Designing a minibinder against an Acinetobacter BLUF protein

Our target was an Acinetobacter protein containing a BLUF domain, a sensor of blue light. The site ran along one helix and across to a strand and its adjoining loop.

Here is the target: MLQLCYASERIESEQELLQDLSDILSVARKFNKAHQINGVLYYSHGKFFQCLEGEAEVVENLFQSICRDPRHHQVLRFQDATVERPHFSEWSMKYVHKHSEISSLFSRFGLGQFEPHALQQEQLSGFLELLYRLDENQANLASPQGYKQRGYIPYF

And here is the 93-residue helical minibinder we started from: SAQERVLSLVRQLAAALLEGDIERAIRVFRAIRRLGDEDGKDLIIIQIWALFEKSDPATRRKLKRNLREFLRYLERRGAARRVESAIREILRE

Backbone model:
Amino acid sequence: MLQLCYASERIESEQELLQDLSDILSVARKFNKAHQINGVLYYSHGKFFQCLEGEAEVVENLFQSICRDPRHHQVLRFQDATVERPHFSEWSMKYVHKHSEISSLFSRFGLGQFEPHALQQEQLSGFLELLYRLDENQANLASPQGYKQRGYIPYF
Amino acid sequence: SAQERVLSLVRQLAAALLEGDIERAIRVFRAIRRLGDEDGKDLIIIQIWALFEKSDPATRRKLKRNLREFLRYLERRGAARRVESAIREILRE
């Protein structure tokens, strides 16, 4: 299957940010689930990074639609990889915060807090390995017991 | 639409947390949960981080105090571990 990574910049409006992200989430979650696309979309301070994993024709067609999306510009595609199975357990959207492991990694690269456009191809590999670990950790946190719940459904 | 309702509630949650109205924050959070929208938790996490990082140091300290109180509510329920994890990261700032 194809693993496709890209960076982009949001076309800005403060009031529109939450609306834009909500619109992206609802459309992307439905589409990606229906087409068995896994991955992650990271956002911070007007910058996006996304990794998509799925059937090559489906992912390529999705990327063409992403390139035409007017909510961002300066779309930079990294070199593709082929993977035997998805590294991400599902598709999700996440925020990169100042003292995250992601921000620390970018600092070790000599970059700002979150500058995906500035990643060299060699740095992308290290970044992806971090994202795989973070995804595994988040999957473990989804369980009420950290692992399993025998027939129990948590409430609020 | 359900999406528009989730957005309105996420904005209200952020406002309540910023103001320190934890009772309202809890009520709004429960309303988000009752909608059952898959995006709700992601939007909450993103909005809280964006709000924290845009705020000056005095507002950040106030927000951390309010989030600490909101976190105590969430921990008793256990079903919002991703939101709890995000708040714990903010509190370590």

All structures and binding effects here were computed rather than measured, and they may be mistaken. At each step, a script made replacements in the current lead, the best binder so far.

1. We began with Q3F, D39M and W49K. The binder's Gln3 had hydrogen-bonded to target Ser22 and Asp23, its Asp39 had formed a salt bridge with target Arg29, and its Trp49 had rested on target Tyr95 and His97. Computed binding went down sharply. All three new side chains still touched the target, but those hydrogen bonds and the bridge were gone, suggesting that contact alone could not replace polar pairing.

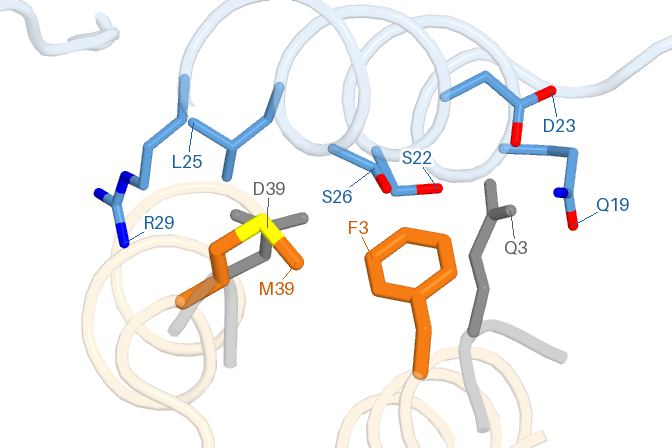
D39M and Q3F near target Ser22, Asp23 and Arg29, with old side chains gray, new ones orange and target residues blue. Dashes in these pictures mark polar contacts in a single prediction; some don't hold up in repeat predictions, and the text doesn't count them.

2. Next came Q3L, E53S and Y73V. Besides Gln3, this changed Glu53 in helix 3, which had hydrogen-bonded to target Tyr95 and the Lys98 backbone, and Tyr73, which had no steady partner. The calculation strongly disfavored the result. The binder shifted, and although Val73 reached target Phe156, Ser53 held nothing. Losing hydrogen bonds at both positions 3 and 53 probably hurt.

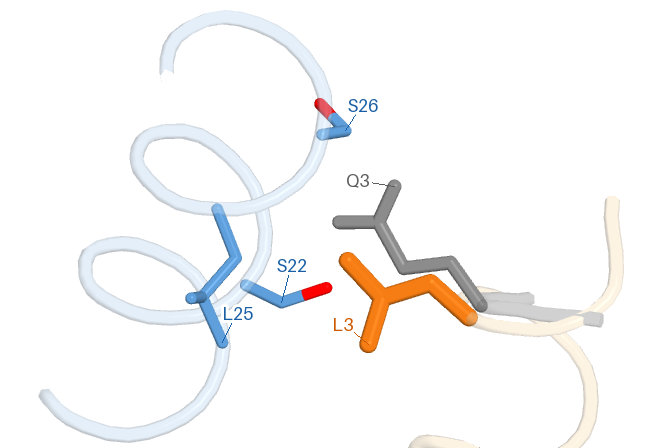
Q3L near target Ser22, Leu25 and Ser26, with the old binder laid onto the new pose.

3. This step combined A50I and R82L. Ala50, in helix 3, had only grazed target Tyr95, while Arg82, in helix 5, had sat near the similarly positive target Lys94. The modelled interaction got much stronger, and this became the current lead. Ile50 nestled against target Leu17 and Tyr95, while Leu82 made no steady contact. Filling a hydrophobic gap and relieving repulsion may both have helped.

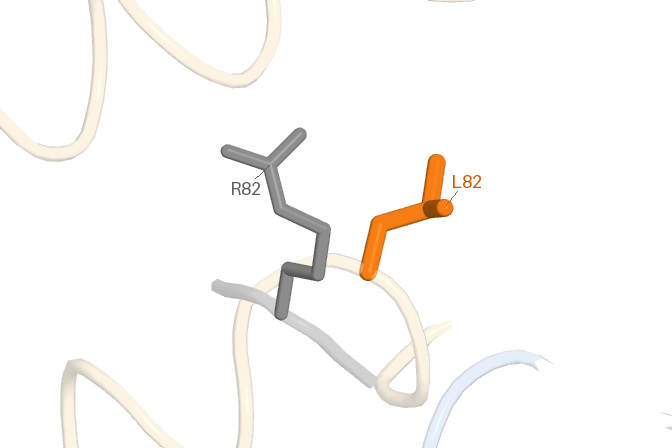
R82L, with the old binder laid onto the new pose and no target residue close enough to draw.

4. With both carried forward, helix 3 received D39E, D42N and L43M. The two aspartates had paired with target Arg29, and Leu43 had lain against target Ser22 and Leu25. Computed binding fell. In a shifted pose, Glu39 kept its salt bridge, neutral Asn42 lost contact, and Met43 left target Leu25. The patch apparently fitted less well.

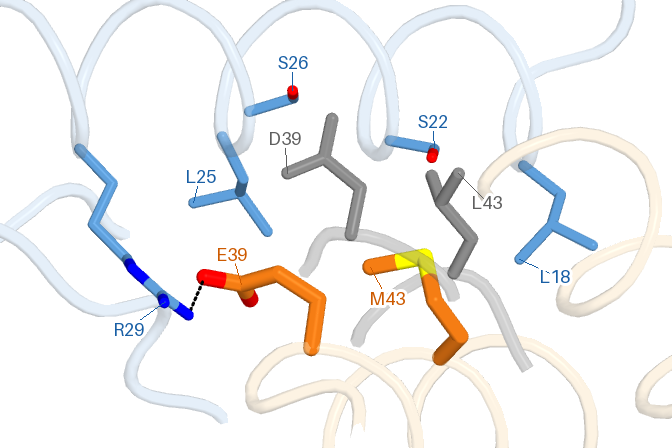
D39E and L43M beside target Ser22, Leu25 and Arg29.

5. Then came D37N, at a loop position with no steady partner, and I50A, at the isoleucine touching target Leu17 and Tyr95. The modelled interaction weakened. Neither new residue held the target. Since position 37 made no lasting contact either way, the lost bulk at position 50 was the likelier cause, although neighboring binder Glu38 also lost its polar links.

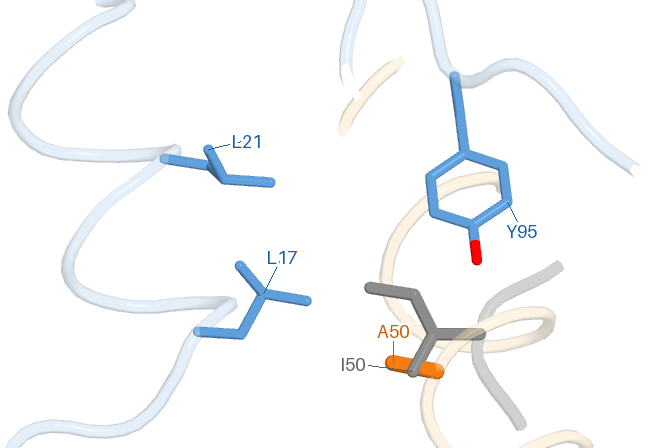
I50A beside target Leu17, Leu21 and Tyr95.

6. L7E was paired with R81P. Leu7, in helix 1, had leaned on target Leu18, Gln19 and Ser22, whereas Arg81 had no regular partner. Computed binding was essentially unchanged, so the current lead stayed. Glu7 hydrogen-bonded to the backbone of target Gln19 but approached the target's negative Asp23, and Pro81 met target Leu141. Gains and costs may have cancelled.

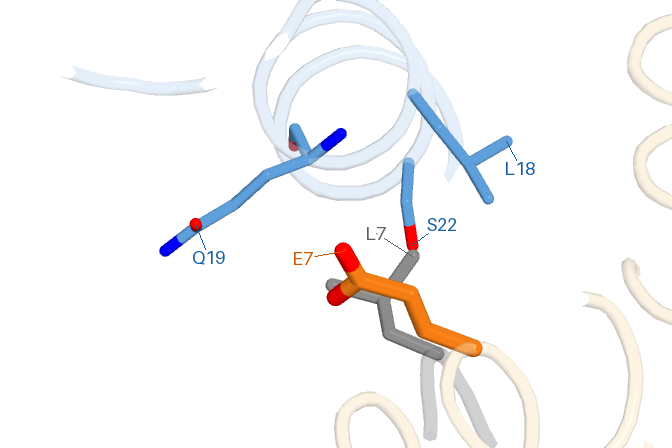
L7E beside target Leu18, Gln19 and Ser22.

7. L7A and L43M changed two leucines that had both touched target Ser22. The calculation disfavored the pair. Met43 spread across more of the target helix, but Ala7 reached only target Leu18, and binder Gln3 lost its hydrogen bonds. Alanine was perhaps too small to keep helix 1 seated.

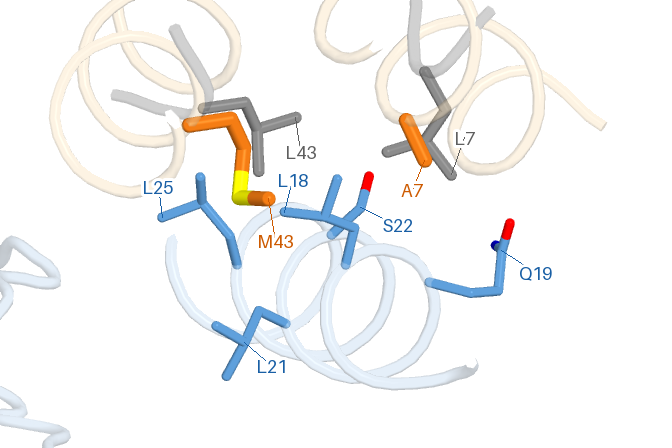
L43M and L7A along target Leu18, Gln19, Leu21, Ser22 and Leu25.

8. L7N changed that same helix 1 leucine, while E89L replaced a helix 5 glutamate that had hydrogen-bonded to target His97. Computed binding went down. Asn7 made hydrogen bonds to target Gln19 and Ser22, and Leu89 scarcely reached the histidine. The new bonds seemingly did not repay the loss of leucine's packing and glutamate's bond.

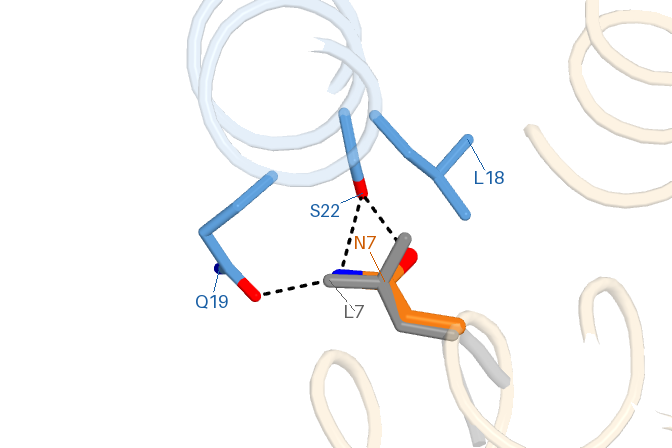
L7N near target Leu18, Gln19 and Ser22.

9. Now we turned to E38R, I46V and E89R. Loop residue Glu38 had touched target Arg29 and paired with target Lys33, Ile46 had met target Met93, and Glu89 had bonded to target His97. The modelled interaction became far weaker. The binder moved, Val46 met target Tyr95, and Arg89 bonded to the target's His99 backbone. Arg38 lost the salt bridge, and its positive charge plausibly suited that basic stretch poorly.

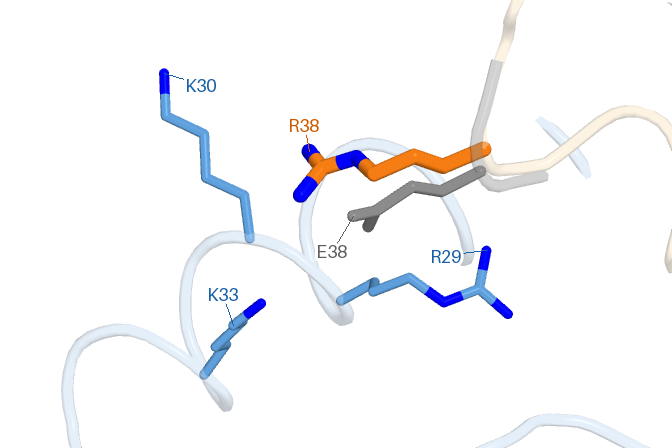
E38R near target Arg29, Lys30 and Lys33.

10. E38L, L43E and Q47V followed. Glu38 had paired with target Lys33, Leu43 had covered target Ser22 and Leu25, and Gln47 had touched target Leu18. This set was heavily disfavored by the calculation. In an altered pose, Val47 kept its contact and Leu38 made little. Glu43 bridged to target Arg29, but binder Asp39 lost its own bridge there. A charge against target Leu25 was probably costly too.

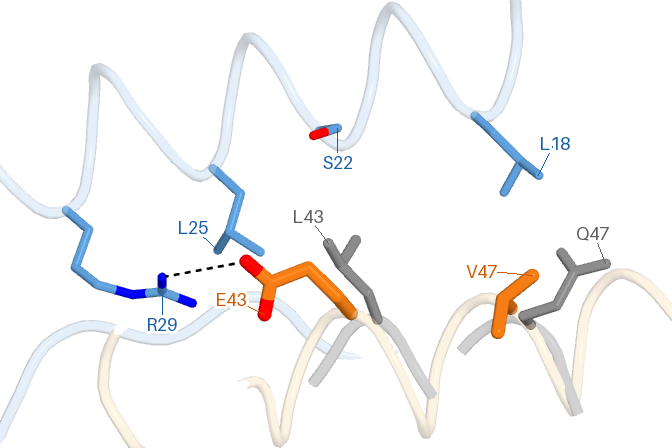
L43E and Q47V beside target Leu18, Ser22, Leu25 and Arg29.

11. D39H and E89L replaced the acidic partners of target Arg29 and His97, respectively. Computed binding declined. His39 offered the arginine a hydrogen bond in place of a salt bridge, and Leu89 simply rested on the target histidine. Either carboxylate may have been missed, as may binder Glu38's bridge to target Lys33, which also disappeared.

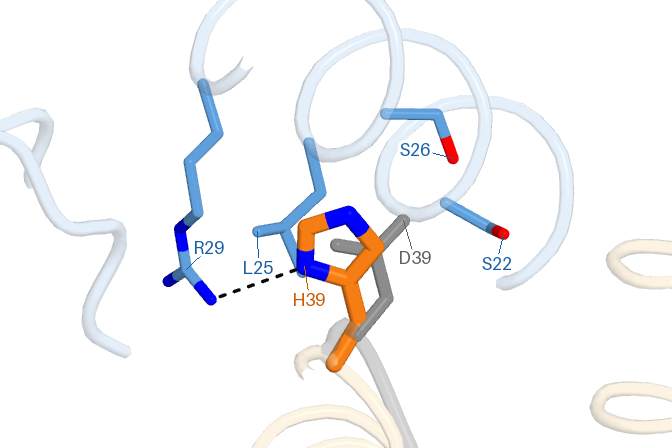
D39H beside target Leu25, Ser26 and Arg29.

12. L7E returned, now with E53K. Leu7 had lain along the target helix, and Glu53 had bonded to target Tyr95 and Lys98. Computed binding dropped steeply. Glu7 again sat near target Asp23, Lys53 hardly touched the target, and hydrogen bonds to target His97 and His99 vanished. Because L7E had been tolerated in step 6, albeit in different company, the charge reversal was the likelier cause.

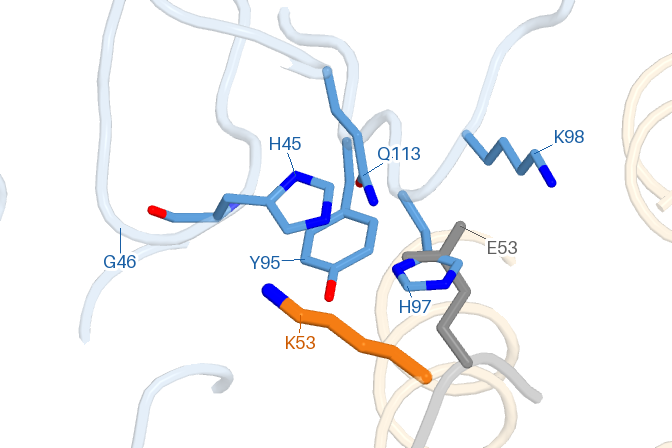
E53K near target His45, Tyr95, His97 and Lys98.

13. Next were K41R and D42T in helix 3, and E93K at the binder's end. Lys41 had lacked a steady partner, Asp42 had paired with target Arg29, and Glu93 had bonded to target His99. The modelled interaction got stronger, and all three entered the current lead. Arg41 bonded to the backbone of target Ala142 and lay against target Phe156, Thr42 met target Tyr95 and His97, and Lys93 lost contact. Engaging the target's C-terminal stretch may have outweighed the losses, though no replacement was tested alone.

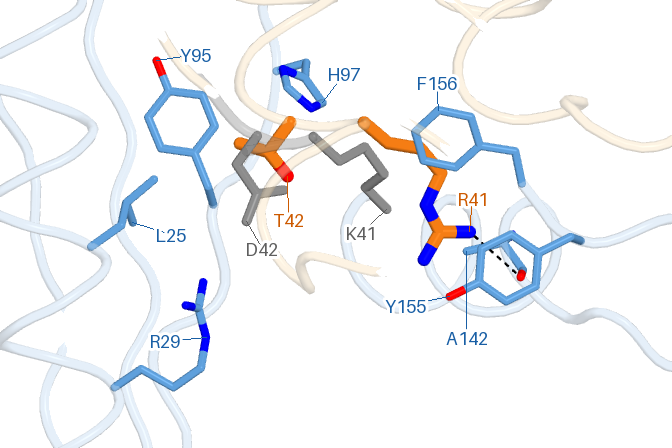
K41R and D42T among target Arg29, Tyr95, His97, Ala142 and Phe156.

14. On that background came R77E and E89A. Arg77, in helix 4, had no lasting contact, while Glu89 by now hydrogen-bonded to target His99 and Ser100. The calculation disfavored the change. Neither new residue engaged the target, so the loss of Glu89's bonds was the simplest explanation.

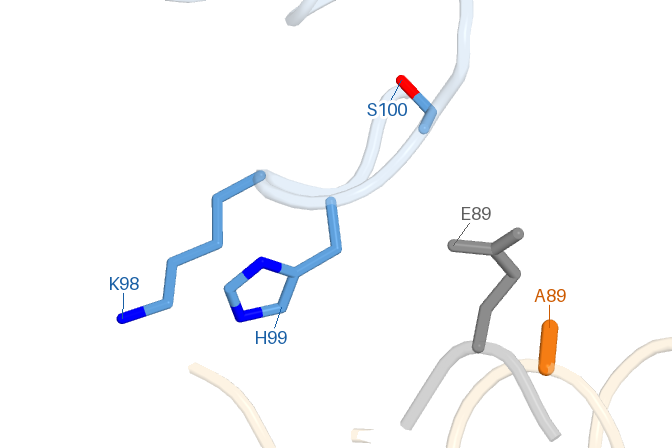
E89A near target Lys98, His99 and Ser100.

15. L7Y, I46L and E89V came together. Leu7 had touched target Leu18 and Ser22, Ile46 had sat among target Leu18, Leu21 and Tyr95, and Glu89 had held target His99 and Ser100. The modelled interaction weakened greatly. The pose changed, Tyr7 and Leu46 both left target Leu18, and Val89 only brushed target His97. Poorer hydrophobic fit and lost hydrogen bonds could both have contributed.

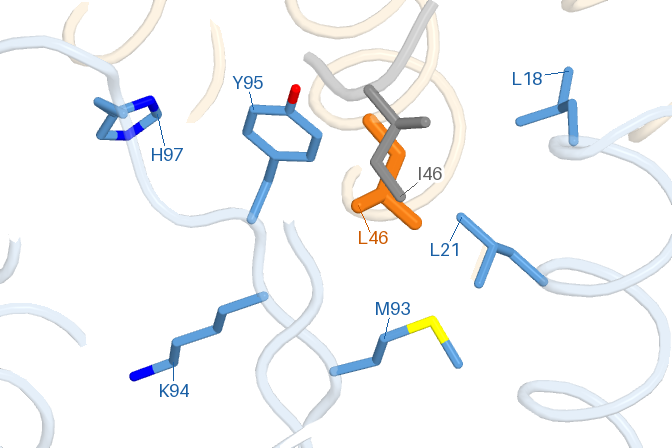
I46L among target Leu18, Leu21, Met93 and Tyr95.

So the best design came from step 13. It carried K41R, D42T, A50I, R82L and E93K, its interface was predicted with confidence, and the calculation strongly favored it over the start.

Here is its sequence: SAQERVLSLVRQLAAALLEGDIERAIRVFRAIRRLGDEDGRTLIIIQIWILFEKSDPATRRKLKRNLREFLRYLERRGAARLVESAIREILRK

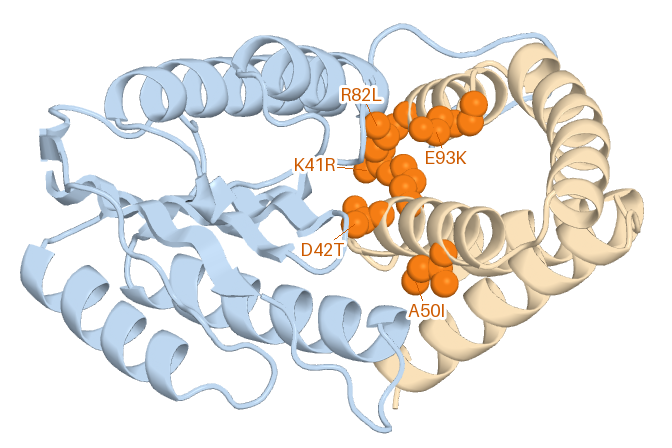
The final complex, with the target pale blue, the binder pale orange and side chains that differ from the start as orange spheres.

What, then, did this target want? Because replacements came in groups, each preference remains an inference. The predictions favored a hydrophobic center, with binder Leu7, Leu43, Ile46 and Ile50 covering target Leu17, Leu18, Leu21 and Tyr95. Around it they favored polar partners: binder Gln3 for target Ser22 and Asp23, acidic Glu38 and Asp39 for target Arg29, Glu53 for target Lys98, and Glu89 for target His99 and Ser100. They also favored a binder whose Arg41 and Leu82 reached the stretch around target Ala142, with a small Thr42 against target Tyr95 and His97.

By the same predictions, a designer should avoid shrinking the central hydrophobic side chains, putting a charge at binder position 43, trading Gln3 for a greasy residue, or removing or reversing the negative charge at binder positions 38, 39, 53 and 89.